A glutamate on a helix near the end of the chain marked this site, and a whole run of nanobody backbone gathered around it. It belonged to the target, the UPF0235 protein SacazDRAFT_01439 from Actinomycetes. Every structure and outcome here was computed, and none was measured in an assay.

The target sequence was MRFAVRVKAGAKRDVVGGTWNGALGEALVVSVRAPAVDGKANAAVCTVLAHAFGVRARDVTVVKGQRSRDKLVELPDGGGTADRLAELRDAETRGSG

The starting nanobody was EVQLVESGGGVVQPGGSLRLSCAASGFNFSDYFMHWVRQAPGKGPEWVSSIGDRGLLLLYADSVKGRFTISRDNSKNTLYLQMNSLRPEDTALYYCARTRGFLGPPAVVEVGMGYSSQGTLVTVSS

Here is the predicted structure of the unmutated complex.
């Protein structure tokens, strides 16, 4: 399954949830503590998405936008993946805690 | 006032079952991802399971996979944990936590430690 993500690097916490309407259309918001340097943010994005979807980090791939906040990501479709994505997109992440 | 009140703990023999409940009030329960965290005697807190706000995302720690089932009833503002095939290692204080969106397990543990709930004690012993 492929879907768009919007990445906020250097965030206070790793958080997945919410929707950003941007260049790749409706994107899932992913915040990561890792800085946007030398692929660190991309690795962190793959790790937190793997946790959120219950897959291995090595099975999450940034297909496009490796150097952009707007990325296309692919991960295994294990049934129910689309429902999890929709649930995460609809989540509000403002004021996590 | 936000409140999370855990119940359903008790003493059970190995191989037994328990169902924990977490009653929520003071916030819109259906807007939050919910989690179970446990703390065994003399150990640090450990993330157990997470459920999305519509019950579609379901995640488990490897140590409980296949034995525990997380669920929620948004009409009753209640989170559940069905624990089957209990082992002595499952002995712990169990408490619930809420988050907006998905946080990784370390962040869930940190948020859970910030609440002053009592939790519910599960003791698995012969």
């Amino acid at each position: 399954m492929r879907f768009a993500v919007r990445v906020k690097a250097g965030a206070k916490r790793d958080v997945v949830g919410g929707t950003w309407n941007g260049a790749l259309g409706e994107a899932l918001v992913v915040s990561v503590r890792a800085p946007a340097v030398d692929g660190k943010a991309n690795a962190a994005v793959c790790t937190v998405l793997a946790h959120a979807f219950g897959v291995r980090a090595r099975d999450v791939t940034v297909v496009k936008g490796q150097r952009s906040r707007d990325k296309l990501v692919e991960l295994p479709d294990g049934g129910g993946t689309a429902d999890r994505l929709a649930e995460l997109r609809d989540a509000e992440t403002r004021g996590s805690g | 006032e936000v409140q999370l009140v855990e119940s359903g703990g008790g003493v059970v023999q190995p191989g037994g079952s328990l169902r924990l409940s977490c009653a929520a009030s003071g916030f819109n329960f259906s807007d939050y991802f919910m989690h179970w965290v446990r703390q065994a005697p003399g150990k640090g807190p450990e993330w157990v399971s997470s459920i999305g706000d519509r019950g579609l995302l379901l995640l488990y720690a490897d140590s409980v996979k296949g034995r525990f089932t997380i669920s929620r009833d948004n009409s009753k503002n209640t989170l559940y944990l069905q624990m089957n095939s209990l082992r002595p290692e499952d002995t712990a204080l169990y408490y619930c936590a809420r988050t907006r969106g998905f946080l990784g397990p370390p962040a869930v543990v940190e948020v859970g430690m910030g609440y002053s709930s009592q939790g519910t004690l599960v003791t698995v012993s012969s």

Residues were numbered sequentially along each chain, without an antibody scheme, which made that glutamate E87. At the start, binder residues 54 to 57 hydrogen bonded to it through their backbone. On another binder loop, F102 lay against the target's V16, H51 and A52. All mutations were in the binder, and each variant was compared with the baseline, the best design up to that point.

The first variant, R54W, came out far behind in the prediction. The arginine had rested against the target's E87, formed a salt bridge with D90 and hydrogen bonded to the backbone of A86. With tryptophan, no reliable complex emerged. A rigid, uncharged ring was probably a poor substitute in such polar surroundings.

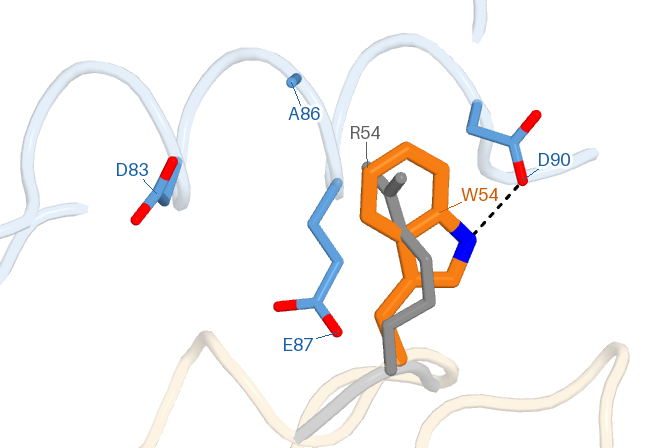
R54W beside target D83, A86, E87 and D90, with the old side chain gray, the new one orange and target residues blue. In every panel, a dashed line is a polar contact in that particular model; the text follows the consensus of the predictions, so the two can differ.

V111A finished level with the baseline. Valine and alanine both only grazed the target's R13, so trimming the side chain apparently removed little of value. The starting design stayed in place.

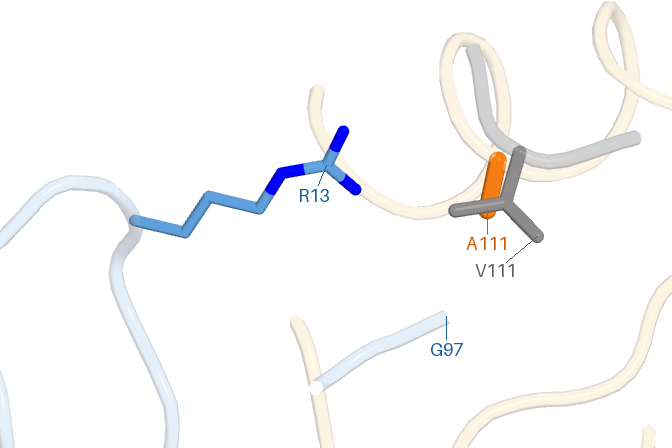
V111A with target R13 and G97.

Combining R100E with V111A gave a variant that badly underperformed in silico. The binder's R100 had leaned on the target's E92, and now the nanobody could not be placed with confidence. Since V111A alone had been neutral, suspicion fell on the charge reversal, which would have set one carboxylate beside another.

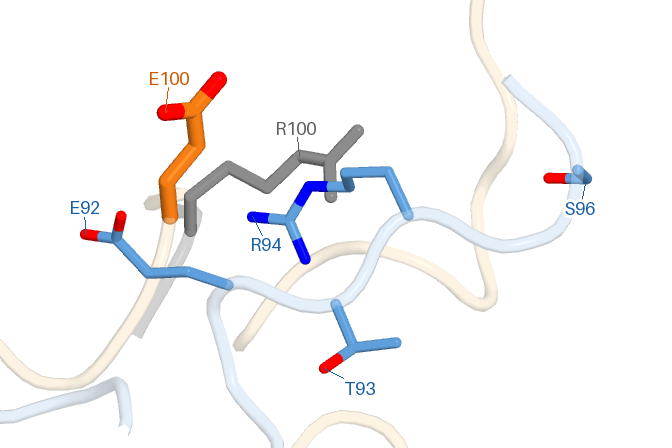
R100E with target E92, T93, R94 and S96.

Next, G112A came out ahead in the prediction and was carried forward. Neither residue made lasting contact with the target, so the contacts did not explain the gain. Alanine allows fewer backbone shapes than glycine and may have steadied the loop.

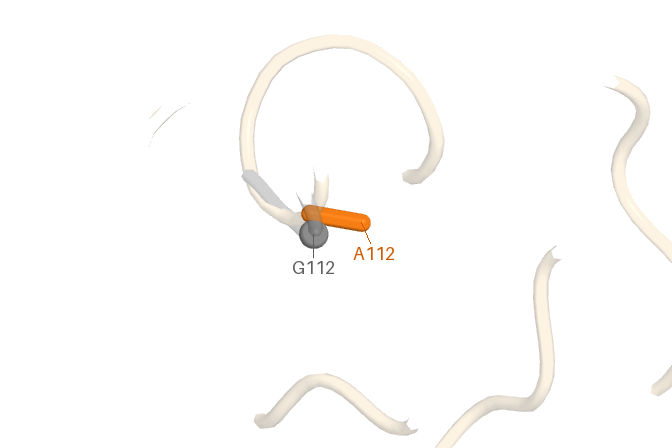
G112A, with no target residue near enough to draw.

G104P and A107Y together outperformed that baseline in silico by a wide margin. Where glycine had only brushed the target's D14 and H51, proline settled against both and reached V48 too. Tyrosine spread over the target's R13, D14 and R33, whereas alanine had scarcely met R13. The added surface and a stiffer loop could both have helped, and both mutations entered the baseline.

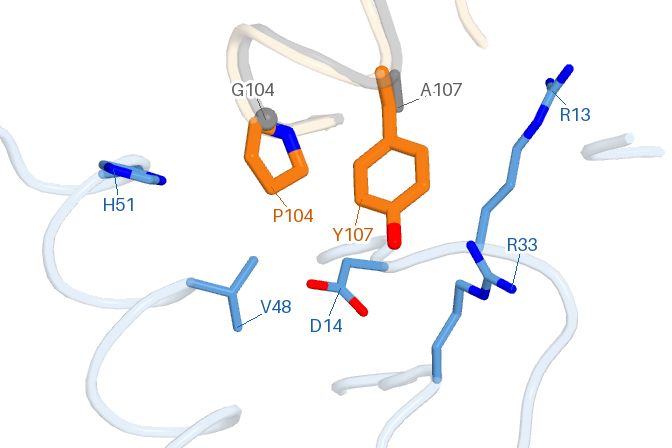
G104P and A107Y with target R13, D14, R33, V48 and H51.

Then L103Q with Y107A came out ahead in the prediction. Glutamine lay against the target's V15 just as leucine had, while the return to alanine gave up all the tyrosine's contacts. Those contacts were evidently dispensable here. A polar side chain may have suited a partly exposed position 103, but the contacts offered no clear reason for the gain. The baseline now carried L103Q, G104P and G112A.

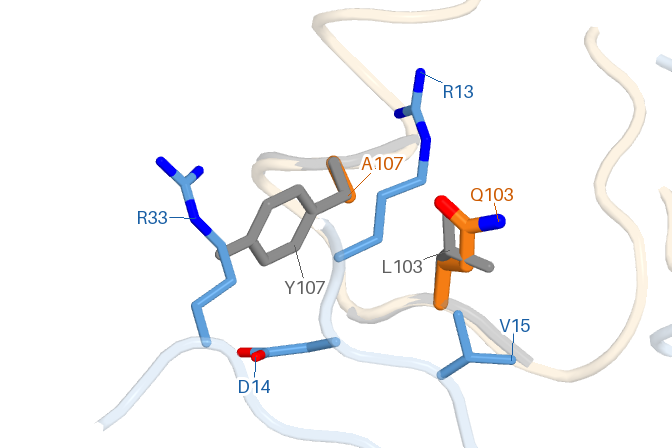
L103Q and Y107A with target R13, D14, V15 and R33.

The prediction hardly moved for N28T with L58K, and neither was kept. Binder position 28 had no stable contact before or after. Position 58 held the target's R84 through a backbone hydrogen bond, which lysine supplied as leucine had. A new contact between binder R100 and target S96 brought no evident benefit.

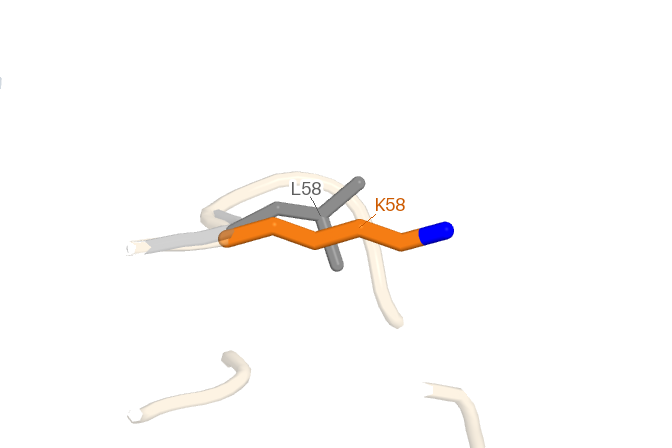
L58K, with no target residue near enough to draw.

D53R with Q103L fell far behind in the prediction. The aspartate had made a backbone hydrogen bond to the target's E87, despite their like charges. Arginine lost that bond and engaged the target's D90 and A91 instead, while leucine kept V15 and added R13. Binder E110 gained a salt bridge to R13, but binder D31 and R100 both lost their packing against target E92. Leucine had been tolerated earlier, so the bulky arginine seemed the likelier cause, although it was not tested alone.

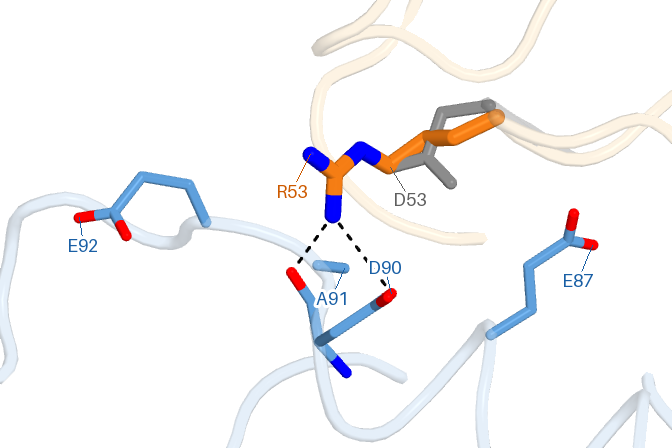
D53R with target E87, D90, A91 and E92.

A variant carrying F102I and P104Y underperformed heavily in silico. Isoleucine preserved the backbone hydrogen bond with the target's V16, but its side chain left V16 and H51 and sat against A52 and L88. Tyrosine bonded to the backbone of target D14 and covered T47, V48 and H51. Farther away, binder L58 lost its bond to target R84, which suggested that the pair had shifted the overall fit.

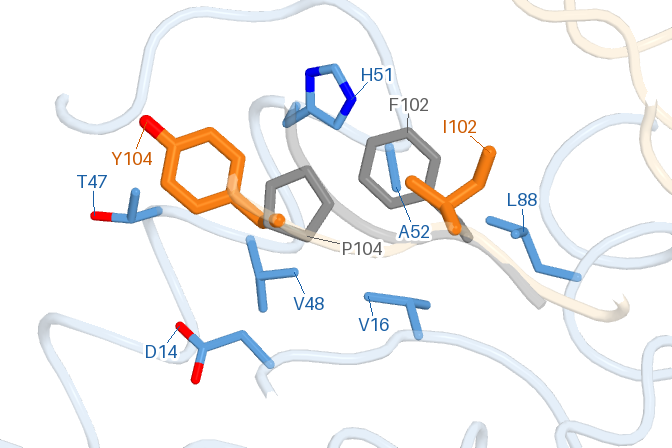
F102I and P104Y with target D14, V16, T47, V48, H51, A52 and L88.

L58T with V111A ran about even with the baseline and was set aside. Threonine retained the backbone bond to the target's R84, and position 111 had no steady partner either way. Binder L57 slipped off target A52 at little apparent cost. Again, the side chain at 58 seemed to matter less than its backbone.

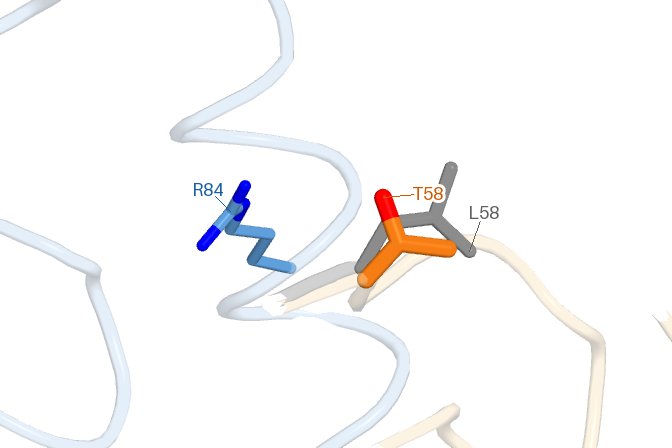
L58T with target R84.

With D31K and F102N, the design came out far behind in the prediction. Lysine removed a like-charge pairing with the target's E92 but then hardly reached it. Asparagine kept the backbone bond to target V16 while losing all the ring's packing, and nearby binder P104 came away from target V48 and H51. Losing that nonpolar cluster was a plausible cause, though the two mutations were not separated.

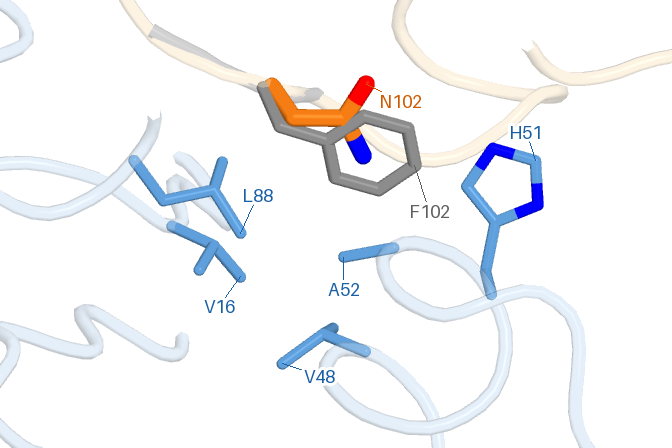
F102N with target V16, V48, H51, A52 and L88.

The single mutation G55H underperformed severely in silico. Glycine had provided one of the backbone hydrogen bonds to the target's E87, and histidine left no trustworthy binding arrangement. Glycine can adopt turn geometries that other residues resist, so a side chain here probably distorted or crowded the loop.

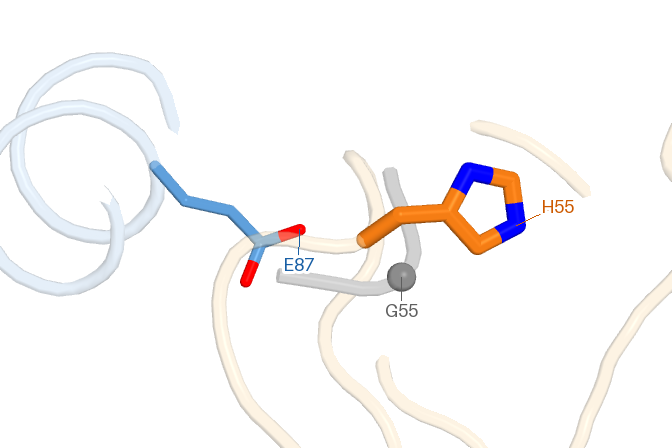
G55H, laid onto the baseline's pose, with target E87.

G55R paired with L56E also landed far behind in the prediction. Both original residues had bonded to the target's E87, and the leucine had lain across D83 and E87. The variant found no dependable pose. Besides sacrificing the glycine, it would have put a negative charge beside two acidic residues, and either change might have been enough.

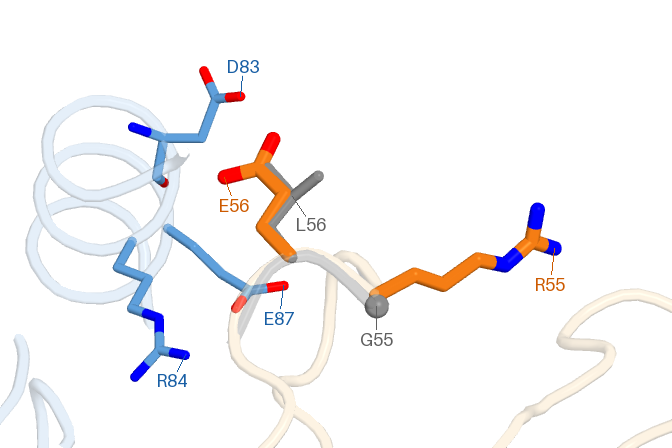
G55R and L56E, laid onto the baseline's pose, with target D83, R84 and E87.

On the other loop, G101P with P104G greatly underperformed in silico. G101 had skimmed the target between V15 and V16 on one side and A91 to T93 on the other, while P104 had pressed on D14, V48 and H51. The modelled complex became uncertain. Moving the proline may have constrained a tight passage while stripping away useful packing.

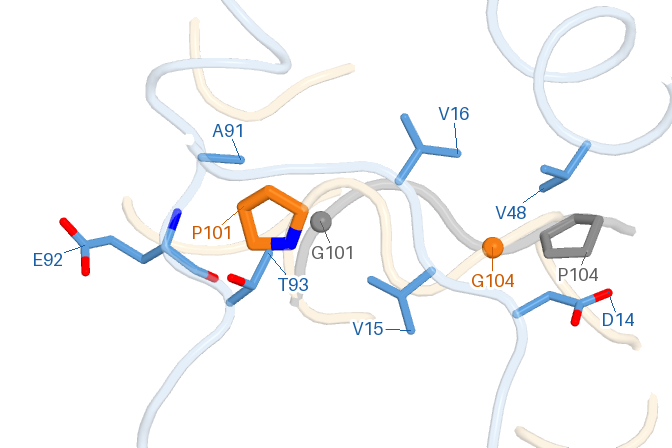
G101P and P104G, laid onto the baseline's pose, with target D14, V15, V16, V48 and A91 to T93.

G52D and G101A together came out far behind in the prediction. Binder G52 had only lightly touched the target's E87, and G101 had made similarly faint contacts, yet the variant had no convincing placement. Faint contact at a glycine need not mean there is room to spare. The aspartate might also have been repelled by E87.

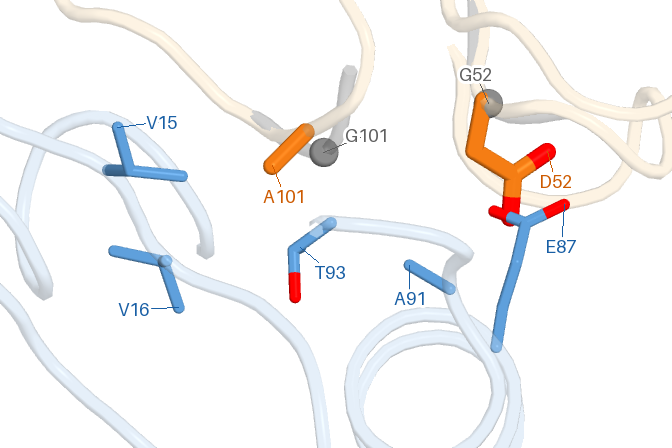
G52D and G101A, laid onto the baseline's pose, with target V15, V16, E87, A91 and T93.

For L59H with P104K, the outcome was a large drop in silico. Leucine had rested on the target's A52, and proline on D14, V48 and H51. No reliable pose remained to inspect, but both replacements were more polar and presumably less suited to this largely nonpolar helix face.

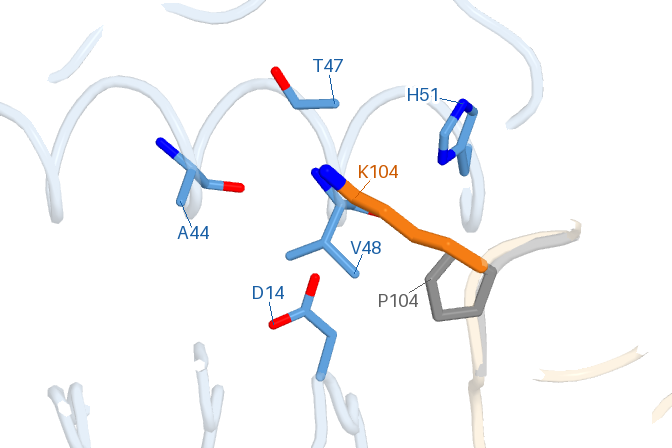
P104K, laid onto the baseline's pose, with target D14, A44, T47, V48 and H51.

L57Q with L58E trailed the baseline by a long way in the prediction. L57 had bridged the target's A52 and L88 while bonding to E87, and L58 had bonded to R84. The variant's position on the target was left unresolved. Glutamine may have weakened the hydrophobic bridge, and although position 58 had accepted lysine and threonine, glutamate might have been unwelcome beside an acidic helix.

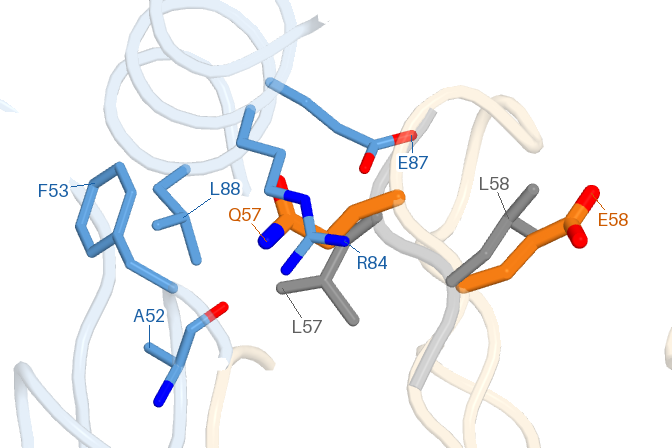
L57Q and L58E, laid onto the baseline's pose, with target A52, F53, R84, E87 and L88.

G52A with G101D underperformed sharply in silico. The glycines had sat lightly against the target, G52 near E87 and G101 near V16 and A91, and replacing them again gave no credible complex. Both arrangements of alanine and aspartate had now fared poorly, suggesting that at least one position needed glycine's small size or flexibility.

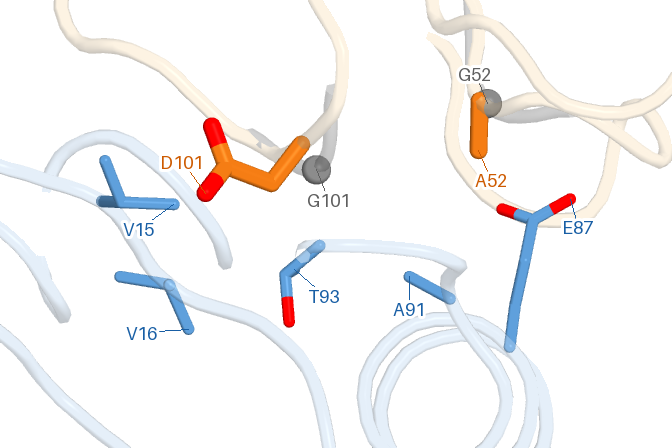
G52A and G101D, laid onto the baseline's pose, with target V15, V16, E87, A91 and T93.

D53E came out roughly level in the prediction and was not adopted. The longer side chain gave up the bond to the target's E87, along with the nearby like charge, and instead met A91 and hydrogen bonded to the backbone of E92. Binder L57 also left target A52. The gains and losses seemed to cancel.

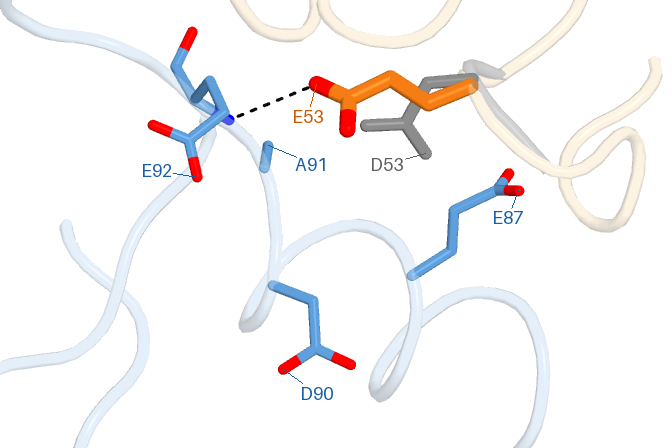
D53E with target E87, D90, A91 and E92.

The best design overall therefore carried L103Q, G104P and G112A. It came out far ahead of the start in the prediction, with a confidently modelled interface.

Its sequence was EVQLVESGGGVVQPGGSLRLSCAASGFNFSDYFMHWVRQAPGKGPEWVSSIGDRGLLLLYADSVKGRFTISRDNSKNTLYLQMNSLRPEDTALYYCARTRGFQPPPAVVEVAMGYSSQGTLVTVSS

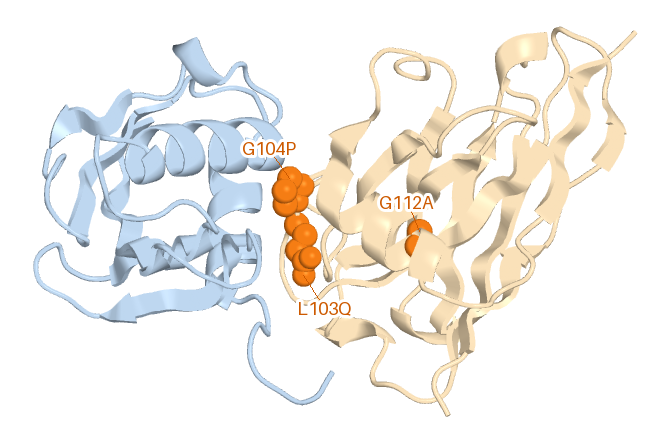
The whole final complex, with the target pale blue, the binder pale orange and side chains that differ from the start as orange spheres.

What the predictions favored, first, was a binder loop that offered its backbone to the target's E87 and R84. That meant arginine at 54 and glycine at 55, with leucines at 56, 57 and 59 supplying the packing. Position 53 accepted either acidic residue, and position 58 took leucine, lysine or threonine. Second, they favored nonpolar cover for the target's V16, V48, H51 and A52, best provided by phenylalanine at 102 and proline at 104. Glutamine at 103 and alanine at 112 completed that loop, with no need for a large residue at 107.

The predictions disfavored bulky rings at binder positions 54 and 55. On the less direct evidence of paired mutations, they also argued against acids at 56 and 100, arginine at 53, polar replacements at 57, 59, 102 and 104, and giving up the glycines at 52 and 101.